The target, a plant glutathione transferase: MFLYSWLQVLQSIWGGVFLKEGKEQEEGFAASMENLKYLEEEIRGKKFFGGETIGLADIALGWLAHYLDIVEEIVGLKLIDQEKFPSLAAWKQEFANAPIIRENWPDRDKLVTKFVAVREANLGKGTPK

The starting nanobody (VHH), numbered sequentially along the chain, as is the target: QLQLVESGGGLVQPGGSLRLSCAASGFTINNYRAAWVRQPHGKGLEYIATITFESDSIWYSDSVKGRFTISRDNAKNTLYLQMNSLKPEDTAMYYCARLVRRSGSYTVAYKGQGTQVTVSS

A model of the two together, with the target as the first chain:
């Protein structure tokens, strides 16, 4: 169940929203919202998925805390809305601001540049008529 | 089908007011970074107002700042532009648009058919 949920979240956001436009992107957005709902329920009432401290589930989901902001910025779309996903929004801030994560995470500006290039190359190949 | 449909344009005297509407269908406009852009006859697009899902992220161009107000109505899936103190220079076709980031800047990804605003005596 947890492994399935992580894979579903990754596939729906990256493959369904980030690498799509138009109707396909709207379908990916809807799938992403359902998948984020499960993560919201799991983190509710906790600081981290591991409880009071960062655990293995937080590390495995760390891409969500960092990459999701970049995806939202590039496609111009809100995925983690404070009103819909208050616990995930809080978790994202706690995880991103933890000293070990903050000190070791990739440079955001370099990631944004790389993600824009990947997205544009992918849309050029797979854009539907 | 994804659509943006602008309305509310018309003929108005200098100093007058208009309120433009942009009805979105096929997607929820409030989840997207959105803009009003305008195109005077025979000229390029001018970005005049943007609104984003990030906190306090409303921007106005200098040409309209203080006179125009962008807003959203979540219940109606609609973007608005309140235009006050209109000038002849505001005469243009007005579009609502969704923005994406390309090559370090935001550009129009999708816009509607537009609504004409004409300001003249």
């Amino acid at each position: 169940m947890f492994l399935y949920s992580w894979l579903q979240v990754l596939q729906s956001i990256w493959g369904g929203v980030f690498l799509k436009e138009g109707k396909e992107q709207e379908e990916g957005f809807a799938a992403s919202m359902e998948n984020l709902k499960y993560l919201e329920e799991e983190i509710r009432g906790k600081k981290f998925f591991g409880g009071e401290t960062i655990g293995l589930a937080d590390i495995a989901l760390g891409w969500l805390a960092h990459y999701l902001d970049i995806v939202e910025e590039i496609v111009g779309l809100k995925l983690i809305d404070q009103e819909k996903f208050p616990s995930l929004a809080a978790w994202k801030q706690e995880f991103a601001n933890a000293p070990i994560i903050r000190e070791n995470w990739p440079d955001r500006d370099k990631l944004v540049t790389k993600f824009v290039a990947v997205r544009e190359a992918n849309l050029g190949k797979g854009t539907p008529k | 089908q994804l659509q943006l449909v602008e309305s509310g344009g018309g003929l108005v005297q200098p100093g007058g007011s208009l309120r433009l509407s942009c009805a979105a269908s096929g997607f929820t406009i409030n989840n997207y970074r959105a803009a009003w852009v305008r195109q005077p006859h025979g000229k390029g697009l001018e970005y005049i107002a943007t609104i984003t899902f990030e906190s306090d992220s409303i921007w106005y161009s200098d040409s309209v700042k203080g006179r125009f107000t962008i807003s959203r109505d979540n219940a109606k899936n609609t973007l608005y532009l309140q235009m006050n103190s209109l000038k002849p220079e505001d005469t243009a076709m007005y579009y609502c648009a969704r923005l994406v980031r390309r090559s370090g800047s935001y550009t129009v990804a999708y816009k509607g058919q537009g609504t004409q605003v004409t300001v003249s005596s």

The site centred on target residues Glu72 to Lys78, where a helix ran into a loop with exposed backbone and the hydrophobic side chains of Ile74, Val75 and Leu77. Neighbouring target helices supplied Gln25, Glu26 and Phe29, as well as Val116 and Glu120. Binder residues 31, 33 and 101 made backbone-to-backbone hydrogen bonds with target Lys78, Gly76 and Ile74, respectively. Every structure and shift in binding described here was computed, not measured.

## Step 1: Asn31Gln, Arg33Asn

With Asn31Gln and Arg33Asn, the modelled interface deteriorated relative to the starting design, which stayed as the template (the best design so far). Binder Asn31 had rested against target Phe29, while Arg33 had hydrogen-bonded to the backbone of target Glu73. The variant could not be placed reliably, so which contacts suffered was unclear.

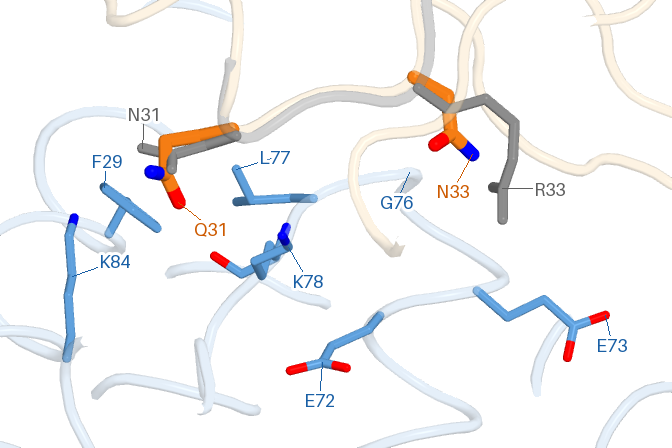
Asn31Gln and Arg33Asn, with old side chains in gray, new ones in orange, and target residues including Phe29, Glu73 and Lys78 in blue. Each close-up shows one of several predicted models, with close polar atoms joined by dashes; some don't hold up in repeat predictions, and the text doesn't count them.

## Step 2: Arg101Leu, Tyr106Gln

The variant carrying Arg101Leu and Tyr106Gln was predicted to bind more tightly and became the template. Binder residue 101 gave up a salt bridge to target Glu73, but kept its backbone bond and now nestled against target Val116 as well as Ile74. Binder Ser103 also gained a hydrogen bond to target Glu120, while residue 106 only grazed Glu73 in either form. Leucine plausibly suited this hydrophobic patch better than a charged side chain, although it was not tested alone.

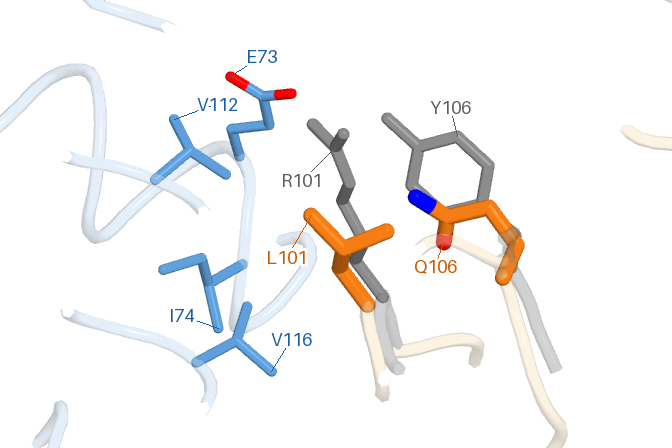
Arg101Leu and Tyr106Gln with target Glu73, Ile74, Val112 and Val116.

## Step 3: Asn31Gln, Ala109Leu

Asn31Gln together with Ala109Leu was expected to hurt, and neither was kept. Binder Gln31 preserved the backbone bond to target Lys78, and Leu109 reached target Glu21, where alanine had made no lasting contact. However, binder Leu2 came away from target Gly22, and binder Phe27 from target Glu26. Those losses may have outweighed the added contact.

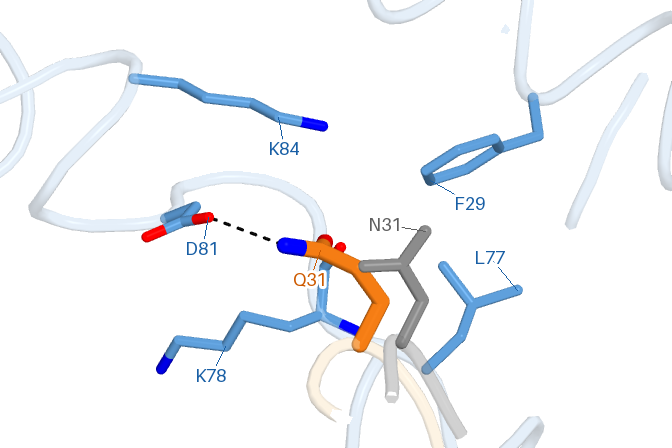
Asn31Gln with target Phe29, Leu77, Lys78 and Asp81.

## Step 4: Phe27Tyr, Arg33Thr, Arg102Ala

Phe27Tyr, Arg33Thr and Arg102Ala made the modelled interface deteriorate sharply, so the template stood. In it, binder Phe27 lay against target Glu26, Arg33 bonded to the backbone of target Glu73, and Arg102 formed a salt bridge with target Glu21. Removing both arginines beside an acidic surface could have been costly, but there was no trustworthy pose to confirm that.

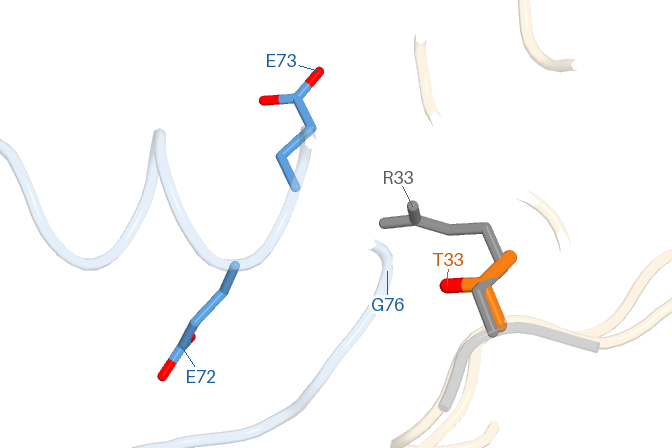
Arg33Thr with target Glu72, Glu73 and Gly76.

## Step 5: Asn31Gln, Arg33Asn

Asn31Gln and Arg33Asn, now made on the step 2 template, gave a design predicted to bind more weakly, and were dropped. Binder Gln31 added packing against target Lys78 and a hydrogen bond to Asp81, and binder Phe53 gained contact with target Glu72. Against that, Asn33 held target Gly76 but lacked arginine's bond to Glu73, and binder Phe27 lost target Glu26. That last loss had also accompanied Gln31 in step 3, hinting at a disturbance within the binder's loop.

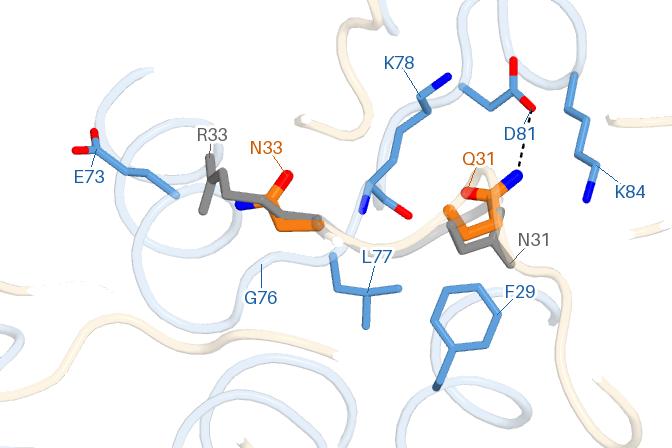
Asn31Gln and Arg33Asn with target Glu73, Gly76, Lys78 and Asp81.

## Step 6: Glu54Asp, Arg102Phe

Pairing Glu54Asp with Arg102Phe was expected to hurt badly, and the template was retained. Both original binder residues had formed salt bridges, Glu54 with target Lys78 and Arg102 with target Glu21. Aspartate has less reach and phenylalanine no charge, so both bridges were at risk, though the variant's placement was too uncertain to tell.

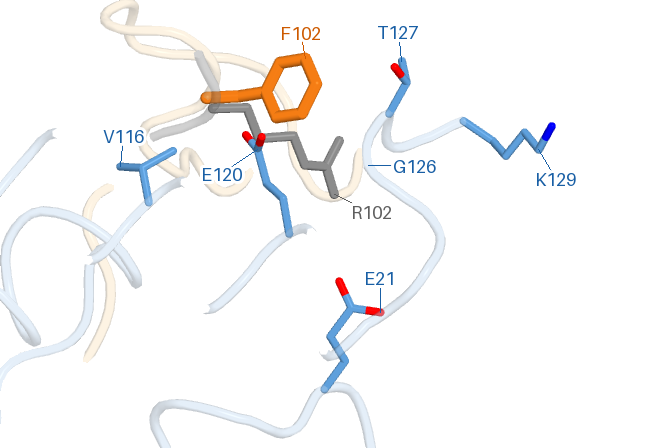
Arg102Phe with target Glu21, Val116 and Glu120.

## Step 7: Gly26Glu, Arg33Asn, Ser103Asp

Gly26Glu, Arg33Asn and Ser103Asp left predicted binding essentially unchanged and were not adopted. Binder position 26 stayed at the fringe of the site, and Asn33 again held target Gly76 without the bond to Glu73. Asp103 lost serine's hydrogen bonds to target Glu120, as might be expected between like charges. Binder Arg102 formed a salt bridge with that glutamate instead, and binder Phe53 met target Glu72, which perhaps balanced the losses.

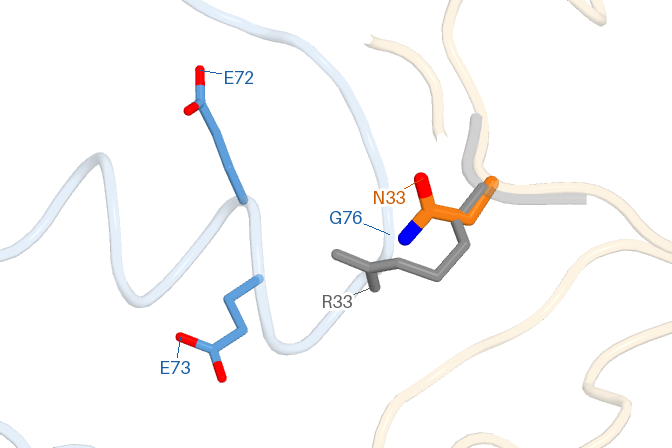
Arg33Asn with target Glu72, Glu73 and Gly76.

## Step 8: Arg33Asn, Glu54Asp

After Arg33Asn and Glu54Asp, the modelled interface was about as good as before, and the template stayed. Binder Asn33 kept the backbone bond to target Gly76 but not the bond to Glu73, while Asp54 had no persistent contact. Glu54 had paired with target Lys78 but also sat near target Glu72, so an attraction and a repulsion may have gone together. This tolerance pointed to Arg102Phe as the likelier problem in step 6.

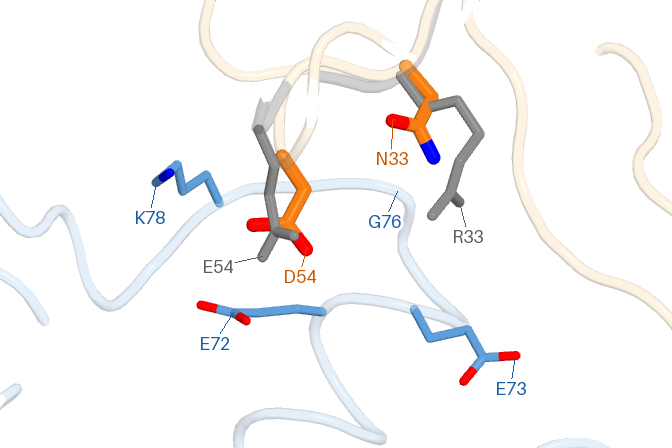
Arg33Asn and Glu54Asp with target Glu72, Glu73, Gly76 and Lys78.

## Step 9: Arg102Phe, Gln106Tyr

With Arg102Phe and the reversion Gln106Tyr, the nanobody was predicted to bind far more weakly, and both were discarded. No dependable pose emerged. Binder position 106 had only brushed target Glu73, whether as tyrosine or glutamine, so suspicion again fell on position 102, where phenylalanine could not replace the salt bridge to target Glu21.

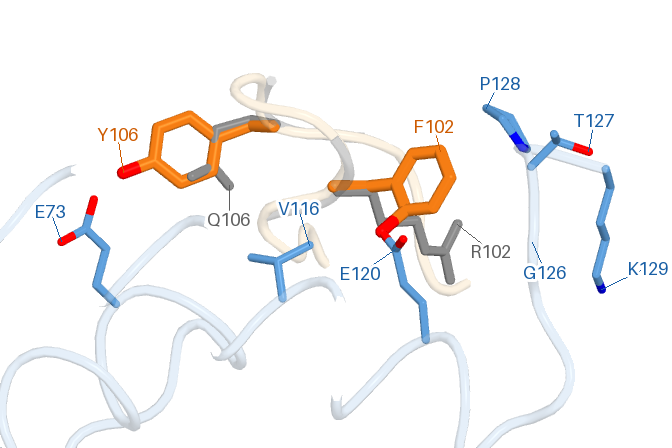
Arg102Phe and Gln106Tyr with target Glu73, Val116 and Glu120.

## Step 10: Asn31Phe, Arg33Ile, Leu101Tyr

Asn31Phe, Arg33Ile and Leu101Tyr were expected to hurt severely and were not carried forward. These were the binder positions whose backbone paired with target Lys78, Gly76 and Ile74. Aromatic or beta-branched side chains might have obstructed that close approach, but the model gave no reliable arrangement in which to check.

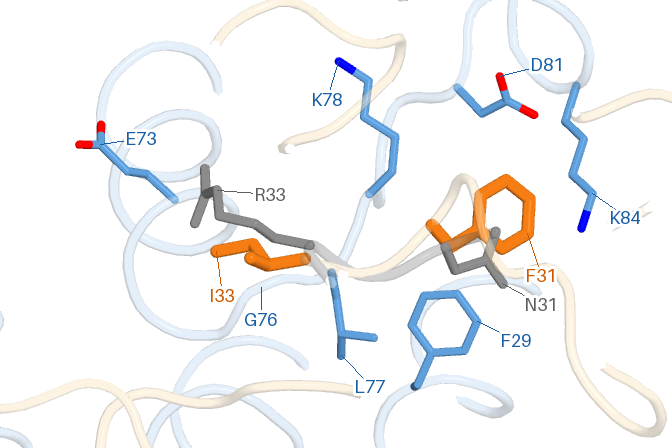
Asn31Phe and Arg33Ile with target Phe29, Glu73, Gly76 and Lys78.

## Step 11: Asn30Gly, Leu101Arg, Ser105Thr

On introducing Asn30Gly, Leu101Arg and Ser105Thr, the modelled interface deteriorated, leaving the template in place. Binder Arg101 recovered its salt bridge to target Glu73 and still held Ile74, but lost Val116. Binder positions 30 and 105 had no stable contact before or after. This supported the reading of step 2, that hydrophobic packing was worth more here than the charge pair, although glycine could also have loosened its loop.

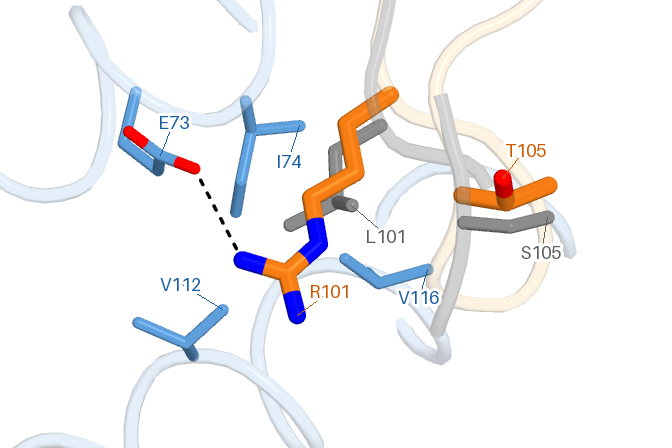
Leu101Arg and Ser105Thr with target Glu73, Ile74, Val112 and Val116.

## Step 12: Tyr32Phe, Phe53Leu, Ser103Asn

Combining Tyr32Phe, Phe53Leu and Ser103Asn produced a variant predicted to bind much more weakly, which was set aside. Binder Tyr32 had hydrogen-bonded to target Glu26, Phe53 had covered target Gly76 to Lys78, and Ser103 had bonded to target Glu120. With separate parts of the interface altered and no credible pose, the loss could not be assigned to one change.

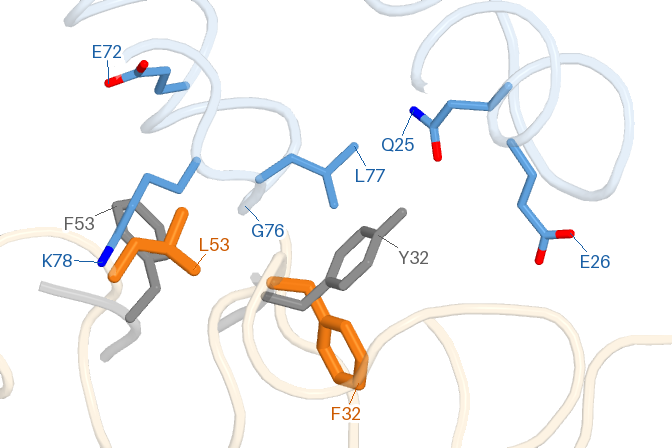
Phe53Leu and Tyr32Phe with target Glu26, Gly76, Leu77 and Lys78.

## Step 13: Arg98Ala, Leu101Gly

Arg98Ala and Leu101Gly caused the modelled interface to deteriorate greatly, and neither survived. Binder Arg98 had made a hydrogen bond to target Gln25 and a salt bridge to Glu26, while Leu101 had spanned target Ile74 and Val116. Stripping both side chains probably removed polar and hydrophobic support at once, though the resulting geometry was uncertain.

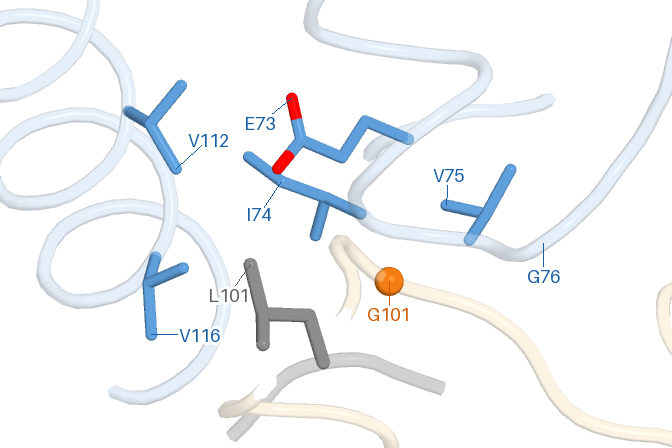
Leu101Gly, laid onto the template's pose, with target Ile74, Val75, Val112 and Val116.

## Step 14: Phe53Ile, Leu101Val

Phe53Ile plus Leu101Val was expected to hurt a great deal, so the template remained. Both binder positions stayed hydrophobic, yet no convincing complex was found. Isoleucine may have been a poor substitute for a flat ring over target Gly76 to Lys78, and valine may have been too short to reach target Val116.

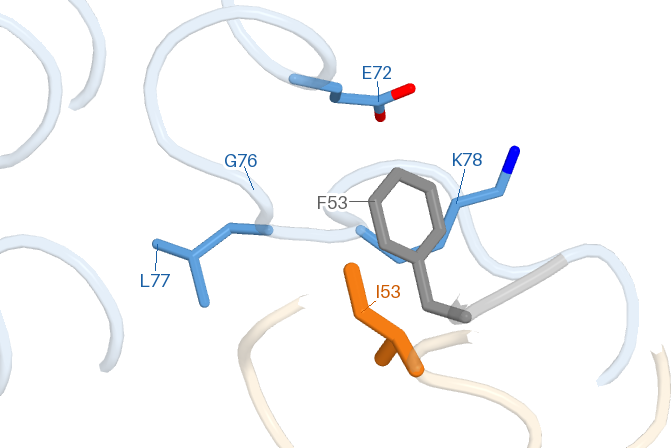
Phe53Ile with target Glu72, Gly76, Leu77 and Lys78.

## Step 15: Asn31Gln, Tyr32Phe, Thr52Asn

With Asn31Gln, Tyr32Phe and Thr52Asn, the modelled interface improved greatly, and this became the template. Binder Gln31 kept the backbone bond to target Lys78 and leaned on Phe29. Phe32, lacking the hydroxyl, lost the hydrogen bond to target Glu26 and only skimmed Gly76 and Leu77. Binder Phe27 now also settled against target Phe29 and Leu77, and binder Leu2 traded contact with target Gly22 for a backbone hydrogen bond to Glu26. Binder residue 52 made no sustained contact either way.

The gain may have come from this repacking around target Phe29 and Leu77. No single change could take the credit, since Gln31 and Phe32 had each appeared in poorer variants and Asn52 was never tried separately.

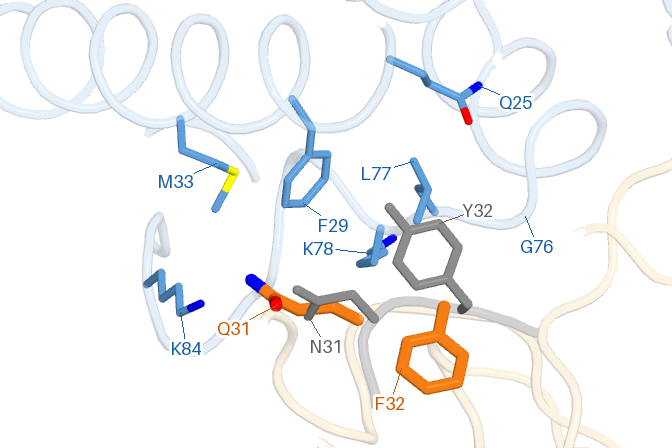
Asn31Gln and Tyr32Phe with target Phe29, Gly76, Leu77 and Lys78.

## The resulting design and what the predictions favored

The step 15 design was the best overall, predicted to bind far more tightly than the start, with moderate confidence in its modelled interface. It carried Asn31Gln, Tyr32Phe, Thr52Asn, Arg101Leu and Tyr106Gln.

Its sequence: QLQLVESGGGLVQPGGSLRLSCAASGFTINQFRAAWVRQPHGKGLEYIATINFESDSIWYSDSVKGRFTISRDNAKNTLYLQMNSLKPEDTAMYYCARLVLRSGSQTVAYKGQGTQVTVSS

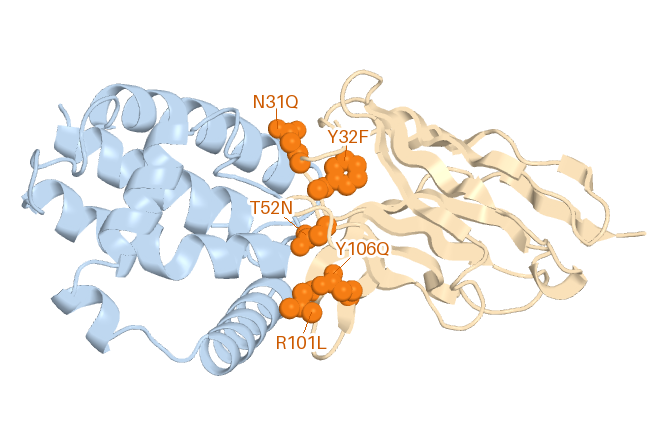
The whole final complex, with the target in pale blue, the binder in pale orange and the side chains that differ from the start as orange spheres.

The predictions favored a binder that paired its backbone at positions 31, 33 and 101 with target Lys78, Gly76 and Ile74, surrounded by well-fitted hydrophobic side chains. That meant Leu101 against target Ile74 and Val116, Val100 on target Val75, the Phe53 ring over the target loop, and Phe27 against target Phe29 and Leu77. Binder Gln31 and Phe32 were favored only in combination with each other and Asn52. Polar support came from Arg98 to target Gln25, Arg102 to target Glu21 and Ser103 to target Glu120, whereas binder positions 33 and 54 tolerated asparagine and aspartate together.

The changes to avoid, all judged in combinations, were losing the ring at binder position 53, removing the arginines at 98 or 102, putting beta-branched residues at 33, and replacing Leu101 with something smaller, aromatic or positively charged.